# Fitting a nanobody to a HicB-like antitoxin

A methionine on one of the target's helices offers a flexible, oily foothold, with acidic side chains further along the helix and exposed strands beside it. This site belongs to a HicB-like antitoxin of toxin-antitoxin system domain-containing protein from Chloroflexota, possibly one domain of it. Our binder is a 115-residue nanobody.

Target sequence: MTFSGVRARKAMTDDERERLIQEIVARPYRKVISGDDMEGYLAEAPELPGCVTAGATVDEALEMLRDAMEGWIECALAAGDPIPEPEATCA

Starting nanobody: QVQLQESGGGLVQAGGSLRLSCAVSGITSPPEIMYWYRQAPGKQRELVAIILISGKAFYADSAKGRFTISRDNTKNTVYLQMDNLKPEDTAVYYCNAFLGRRFYWGQGTQVTVSS

The two are predicted to dock like this:
């Protein structure tokens, strides 16, 4: 429903936008973690360009990544940009 | 209300150094993550460095060994020390913060490295 509501007489409410963000972020986007306990960890969602976070632990980096993905999606919705779909999963 | 303001850009000869600053205002706690990105004309924006609230830093390959990110949580300011600058470092440098599940961007500061 990324653009289907643009012709509505009024903009999407904050609650409606949040629900859409949560629906999109729940899709099976790839998440890539790299690093180690000495240097810390980077986490990225490669299908969402620029969506990169970091943490001292793997769990911290992944928590931050979910939040960053939500922010990325919100920014794309606000700009009217297409949101990439996750790549197909293996059968 | 959250605002990021970069400064310290300018013209420098190859081999020279610059120190960029980014002041964050309108916040009640330090950002969880601060970033420097850059974008050269006709190129995609690329990550340069990341710094966590703890001070732990991560660097893109292009920045390793030459650039140092740091932060001062008492001033809510992040810095990028750039040494041994090359013409290919010419770009607009953007400060970026992740705070409260949102990204906030600065307006950018131009860095131009002449040969």
């Amino acid at each position: 429903m990324t653009f289907s509501g643009v012709r509505a007489r009024k903009a999407m409410t904050d609650d409606e936008r949040e629900r859409l963000i949560q629906e999109i972020v729940a899709r099976p986007y790839r998440k890539v973690i790299s690093g180690d306990d000495m240097e810390g960890y980077l986490a990225e969602a490669p299908e969402l360009p620029g969506c990169v976070t970091a943490g001292a632990t793997v769990d911290e980096a992944l928590e931050m990544l979910r939040d960053a993905m939500e922010g990325w999606i919100e920014c794309a919705l606000a700009a009217g940009d297409p949101i990439p779909e996750p790549e197909a999963t293996c059968a | 209300q959250v605002q990021l303001q970069e400064s310290g850009g300018g013209l420098v000869q190859a081999g020279g150094s610059l120190r960029l600053s980014c002041a964050v205002s309108g916040i009640t706690s330090p950002p969880e993550i601060m970033y420097w990105y850059r974008q050269a004309p006709g190129k995609q924006r690329e990550l340069v460095a990341i710094i966590l609230i703890s001070g732990k830093a991560f660097y893109a390959d292009s920045a390793k060994g030459r650039f140092t990110i740091s932060r001062d949580n008492t001033k809510n300011t992040v810095y990028l020390q750039m040494d041994n600058l090359k013409p290919e470092d010419t770009a607009v440098y953007y400060c970026n913060a992740f705070l409260g599940r949102r990204f906030y961007w600065g307006q950018g500061t131009q860095v131009t490295v002449s040969s």

All structures and binding outcomes here are computed predictions, not laboratory measurements. Numbering runs sequentially along each chain, not by an antibody scheme.

Initially, the binder's CDR1 loop touches target M64, CDR2 lies against the strands, and CDR3 meets the helices. Each round makes replacements in the binder's best design so far, the reference.

## 1. Position 35

Problem: What does Y35→W do in CDR1?

Solution: The modelled interaction gets weaker. Y35 hydrogen-bonds to the backbone of target V52, while the variant has no reliable pose. Tryptophan is bulkier and lacks the hydroxyl, which may cost that bond.

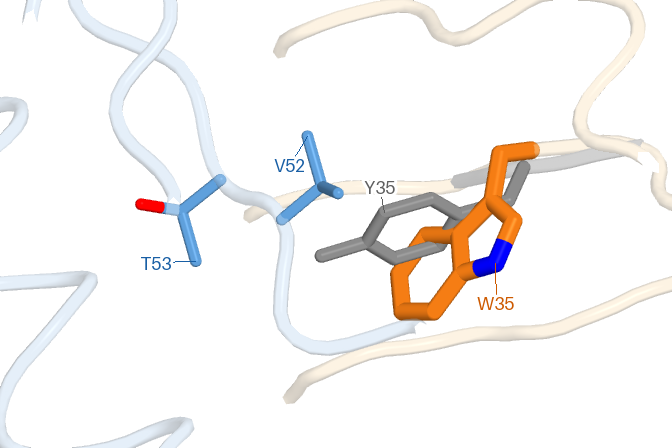
Y35→W overlaid on the earlier pose near target V52 and T53, with old side chains gray, new ones orange and target residues blue. These views use one predicted model apiece and draw its polar contacts as dashes; the text follows the consensus of the predictions, so the two can differ.

## 2. Positions 32 and 58

Problem: How does E32→F/F58→W fare?

Solution: It is predicted to be deleterious. Binder E32 rests on target M64, and binder F58 covers target E39 through L42, plus A54. The variant cannot be placed confidently, and either larger ring could be responsible.

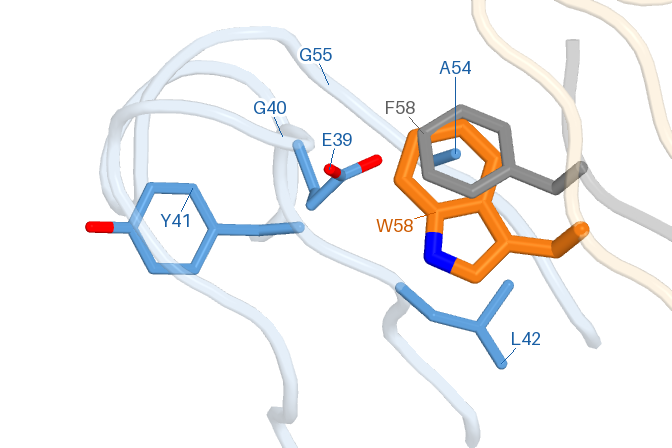
F58→W beside target E39, G40, Y41, L42 and A54.

## 3. Positions 35 and 56

Problem: What follows from Y35→R/K56→S?

Solution: The pair is expected to reduce affinity. Both original residues hydrogen-bond to target backbone, Y35 at V52 and K56 at E39. No dependable pose emerges to show what happens to either bond.

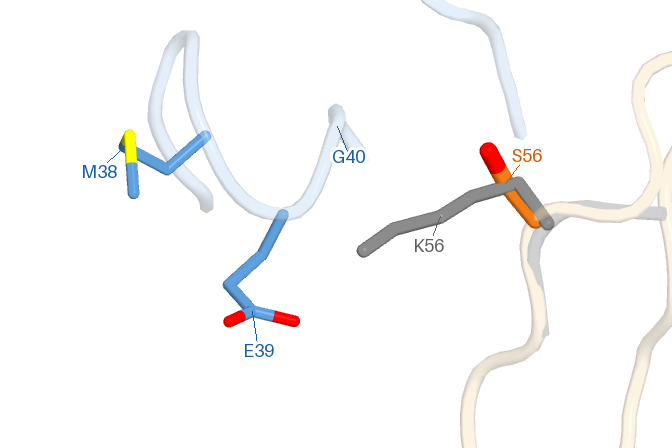
K56→S overlaid on the earlier pose near target E39 and G40.

## 4. Position 56

Problem: What about K56→L in CDR2?

Solution: The modelled interaction gets much stronger, making this the reference. Leucine gives up the bond to target E39 and only grazes E39, G40, G55 and A56. Binder Y35 gains packing on target V52, though binder Y37 loses its backbone bond to target G50. An uncharged side chain may suit this glycine-rich patch, but the contacts hardly explain so large a gain.

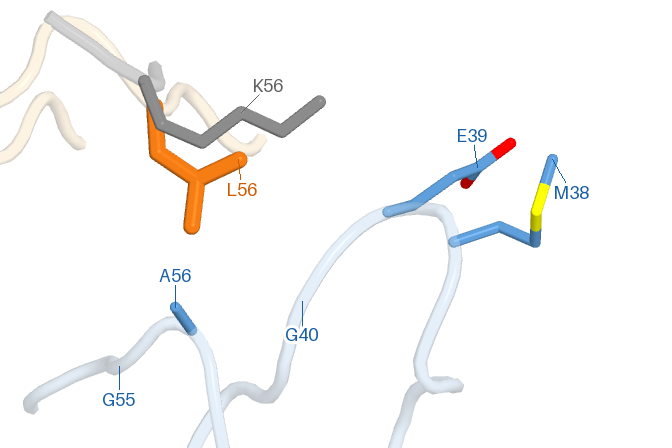
K56→L among target E39, G40, G55 and A56.

## 5. Positions 98 and 103

Problem: How does CDR3 take F98→L/F103→Y?

Solution: The modelled interface deteriorates sharply. L98 keeps target D67 and A68 but loses M64, while Y103 extends from target A68 to G71 and W72. Binder R101 also loses a salt bridge to target E74. The blame cannot be divided here.

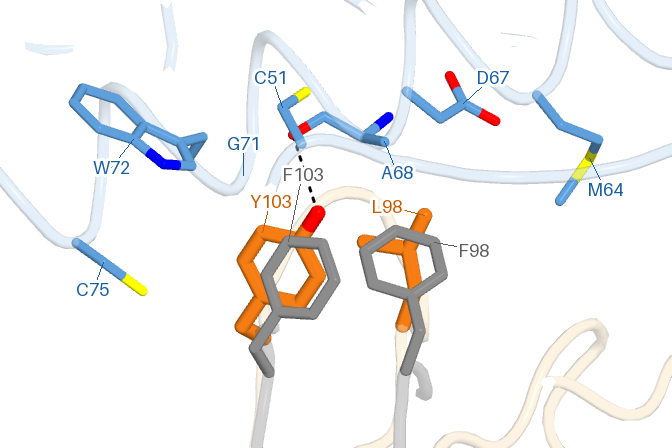
F98→L/F103→Y against target M64, D67, A68, G71 and W72.

## 6. Positions 50 and 103

Problem: What happens with I50→M/F103→Y?

Solution: It is expected to hurt badly. In CDR2, methionine adds target T53 and A54 to isoleucine's L42 and V52. Y103 trades target A68 for W72, and binder F98 slips off target M64. Wider contact at position 50 does not ensure a better design.

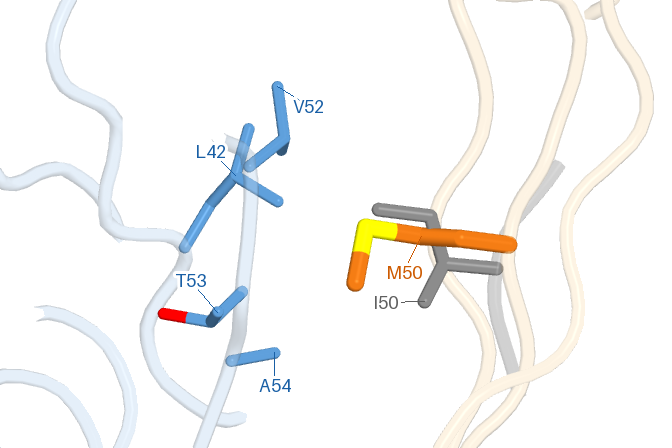
I50→M over target L42, V52, T53 and A54.

## 7. Position 52

Problem: What does L52→T change in CDR2?

Solution: It is predicted to be beneficial and is carried forward. Threonine keeps target A54 and releases G55, which binder L56 now packs against. The shorter side chain plausibly lets its neighbour settle.

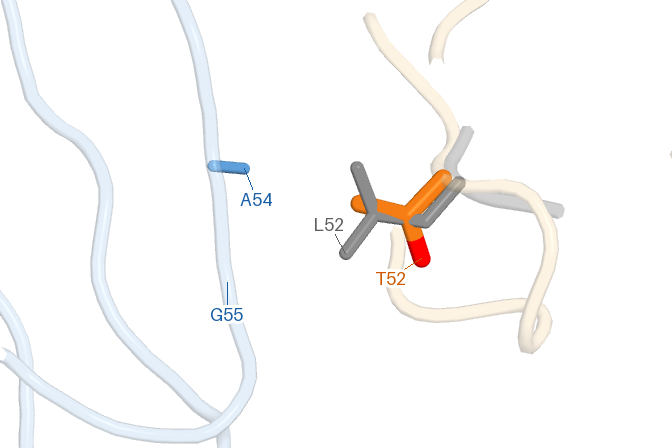
L52→T next to target A54 and G55.

## 8. Positions 101 and 103

Problem: Where does R101→K/F103→Y lead?

Solution: The modelled interaction gets far weaker. Arginine's salt bridges to target E18, E70 and E74 give way to one from lysine to D67. Y103 touches target A68 and G71. F103→Y recurs in these steep declines, so its hydroxyl is suspect, although it is never tested alone.

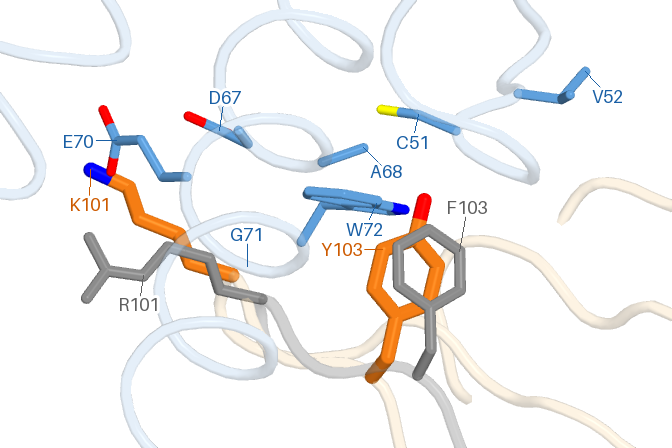
R101→K/F103→Y near target D67, A68, E70 and G71.

## 9. Positions 98 and 101

Problem: And F98→L/R101→K together?

Solution: The modelled interface improves, and both replacements join the reference. L98 again lets go of target M64. K101 replaces arginine's three salt bridges with one to target E70 and forms a backbone-to-backbone hydrogen bond with G71. Binder R102 and F103 gain packing on target E74 and G71 respectively, suggesting a better-seated loop. Both replacements fared poorly alongside Y103, deepening suspicion of that tyrosine.

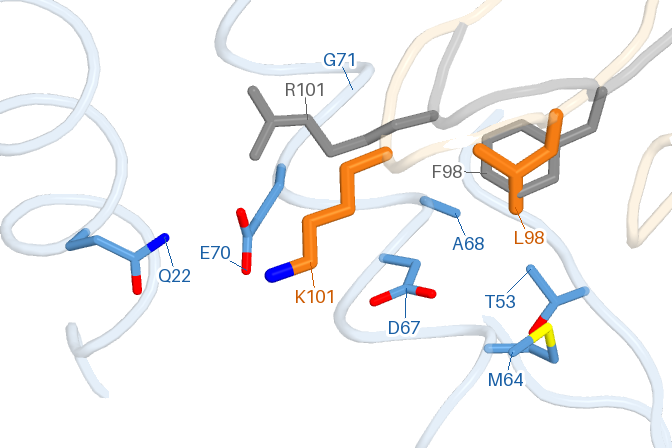
F98→L/R101→K along target M64, D67, A68, E70 and G71.

## 10. Position 54

Problem: Does S54→T matter in CDR2?

Solution: It is predicted to be neutral and is not kept. Neither side chain makes lasting contact with the target, so the extra methyl probably has nothing to act on.

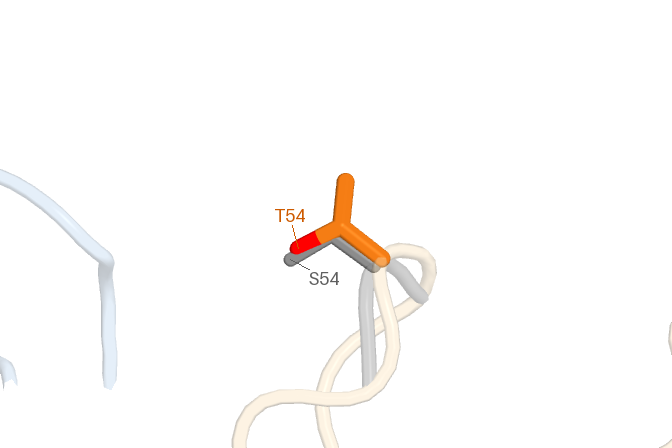
S54→T, with no target residue close enough to draw.

## 11. Position 50

Problem: What is the effect of I50→Q?

Solution: It is expected to reduce affinity greatly. Isoleucine packs on target V52, and with glutamine the pose becomes uncertain. A polar amide is probably a poor partner for that hydrophobic side chain.

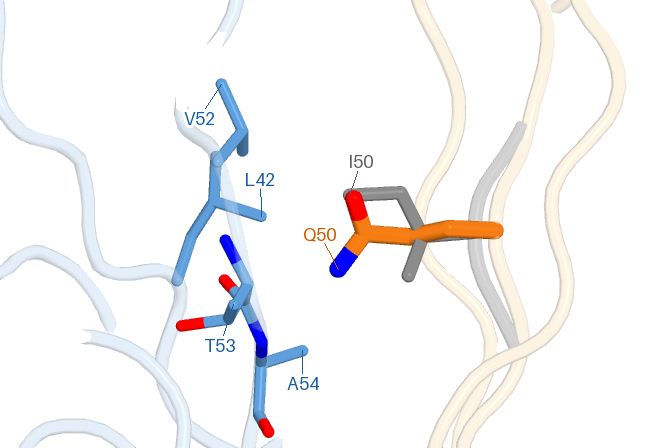
I50→Q overlaid on the earlier pose near target L42 and V52.

## 12. Positions 52 and 102

Problem: How does T52→F/R102→H turn out?

Solution: The pair is predicted to be strongly deleterious. Binder T52 touches target A54 and binder R102 touches target E74, but the variant has no trustworthy pose. Crowding at 52 or lost positive charge at 102 could each contribute.

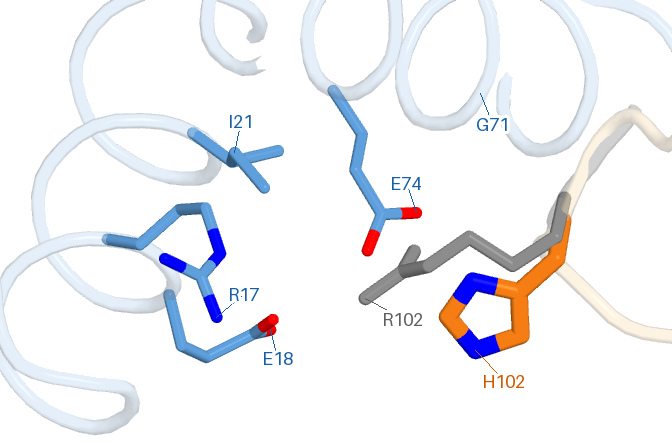
R102→H near target E18, G71 and E74.

## 13. Position 56

Problem: Does L56→I make a difference?

Solution: The modelled interaction is essentially unchanged, so leucine stays. Isoleucine keeps target G40 and G55 and adds A56. Either branched hydrocarbon seems to serve.

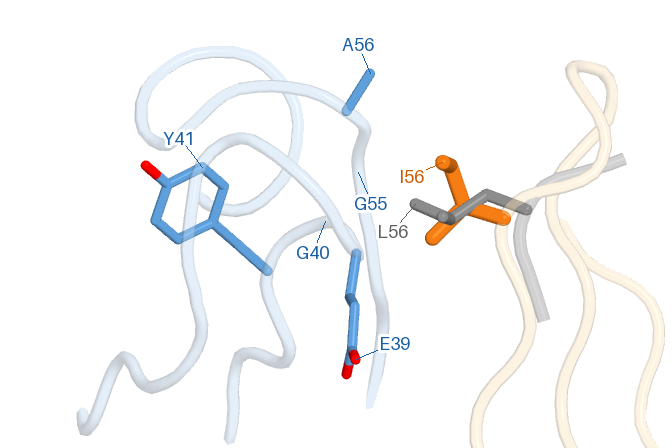
L56→I beside target G40, G55 and A56.

## 14. Positions 56 and 101

Problem: What comes of L56→R/K101→R?

Solution: The modelled interface deteriorates greatly. R56 keeps target G40 but swaps G55 for E39, without a salt bridge. R101 bridges target E18 and E70 but lacks the G71 backbone bond. The result fits a preference for hydrocarbon at 56, without isolating it.

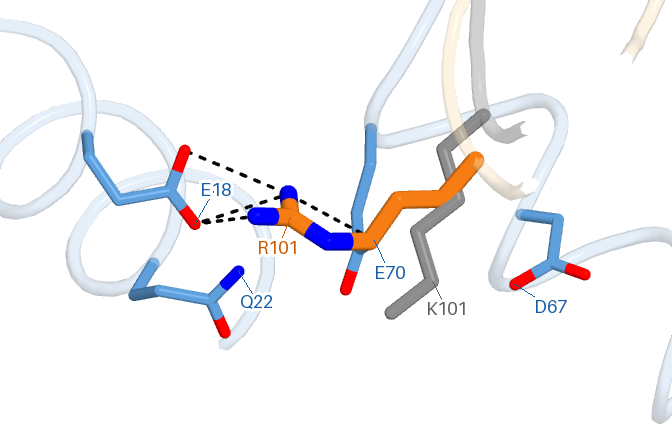
K101→R near target E18, D67 and E70.

## 15. Positions 99 and 100

Problem: What does L99→R/G100→N do in CDR3?

Solution: It is expected to enhance affinity and becomes the reference. Neither position touches the target consistently, before or after, so contacts do not explain the gain. Loop shape or added positive charge near an acidic surface might.

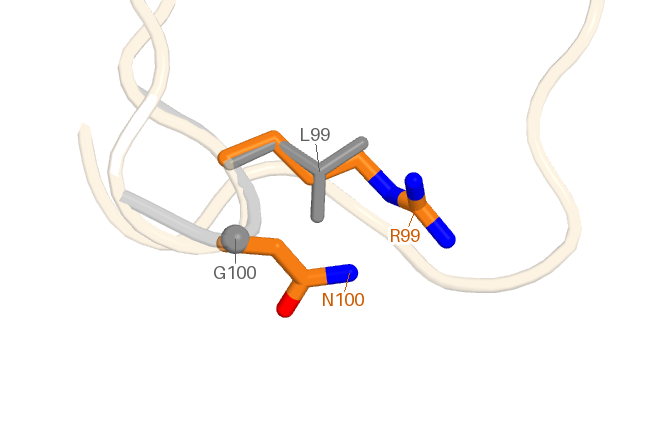
L99→R/G100→N, with no target residue close enough to draw.

## 16. Position 33

Problem: How does CDR1 respond to I33→M?

Solution: Predicted affinity holds about level, and isoleucine stays. Methionine keeps target M64 and also reaches T53 and A54, perhaps paying for that reach with its greater flexibility.

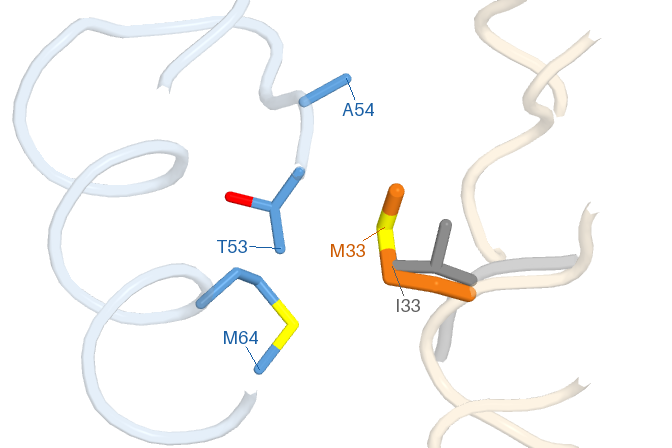
I33→M near target T53, A54 and M64.

## 17. Positions 58 and 101

Problem: What about F58→L/K101→R?

Solution: The pair is expected to hurt. L58 holds target G40 and L42 but loses Y41 and A54. R101 keeps the G71 backbone bond this time and adds a salt bridge to target E18. Lost aromatic coverage is a plausible cause, though arginine may contribute.

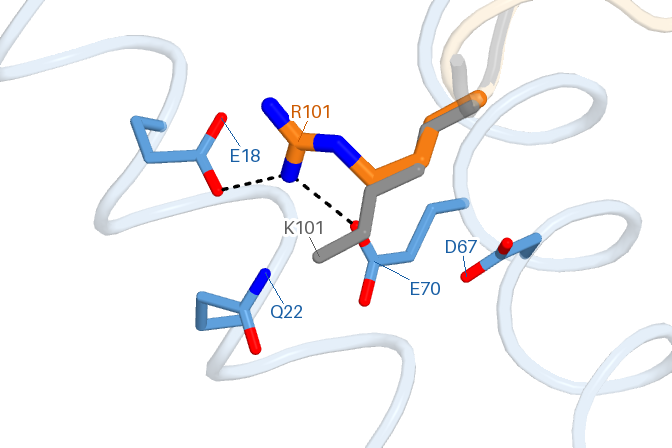
K101→R beside target E18, D67 and E70.

## 18. Position 52

Problem: What does T52→S bring?

Solution: It is predicted to be neutral, leaving threonine in place. Serine only brushes target A54, where threonine packs. Being small may matter more here than that contact.

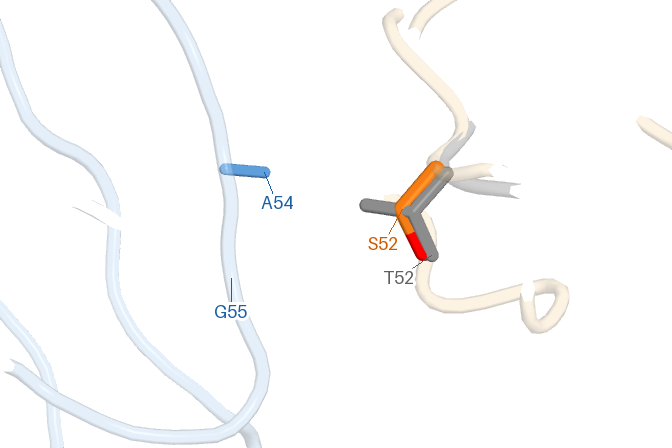
T52→S next to target A54 and G55.

## 19. Position 35

Problem: How does Y35→W fare in the current reference?

Solution: The modelled interaction gets much weaker. Tryptophan loses the backbone bond to target V52 and scarcely touches it. Binder E32 leaves target M64, and binder K101 loses its bond to target G71. New contacts, including binder W105 on target C75, suggest a shifted pose that fails to compensate.

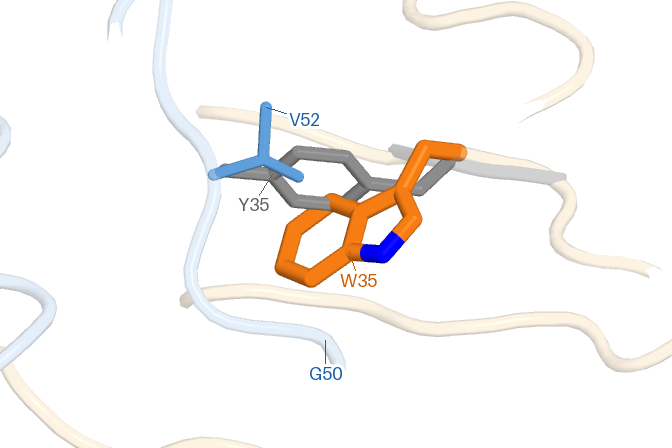
Y35→W near target G50 and V52, with the old binder overlaid on the new pose.

## What this target wants

The best design comes from round 15 and carries L52→T/K56→L/F98→L/L99→R/G100→N/R101→K. Its interface is confidently modelled, and its predicted binding is far stronger than at the start.

Final nanobody: QVQLQESGGGLVQAGGSLRLSCAVSGITSPPEIMYWYRQAPGKQRELVAIITISGLAFYADSAKGRFTISRDNTKNTVYLQMDNLKPEDTAVYYCNALRNKRFYWGQGTQVTVSS

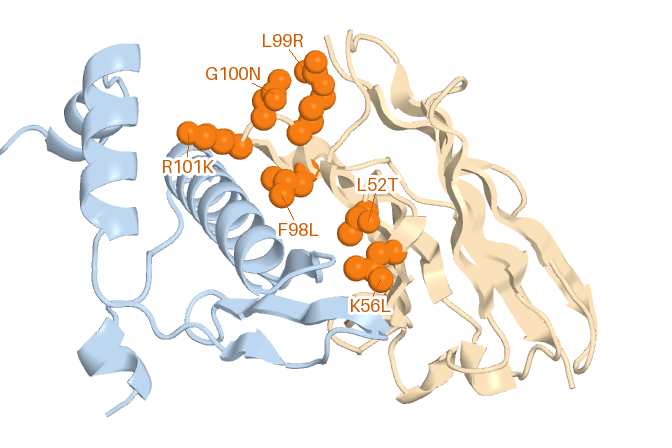
The final complex, with the target pale blue, the binder pale orange and changed side chains as orange spheres.

Along the strands, the predictions favor binder Y35 bonding to the backbone of target V52, with hydrophobic I50 packing on the same valine. Binder Y37 bonds to the backbone of target G50. They also favor a small residue at 52, leucine or isoleucine at 56, and probably phenylalanine at 58, spanning target G40, Y41, L42 and A54.

On the helix, binder E32 and I33 cover target M64. The predictions favor L98 and K101 as a pair, meeting target A68 and E70, with R102 on target E74 and F103 across target A68, G71 and W72. R99 with N100 is expected to help without steady contact.

The clearest things to avoid are tryptophan at 35 and glutamine at 50. Tyrosine at 103, positive charge at 56 and larger rings at 32, 52 or 58 also look unfavorable, though that evidence comes mostly from paired replacements. Extra contacts or salt bridges alone do not reliably improve predicted binding.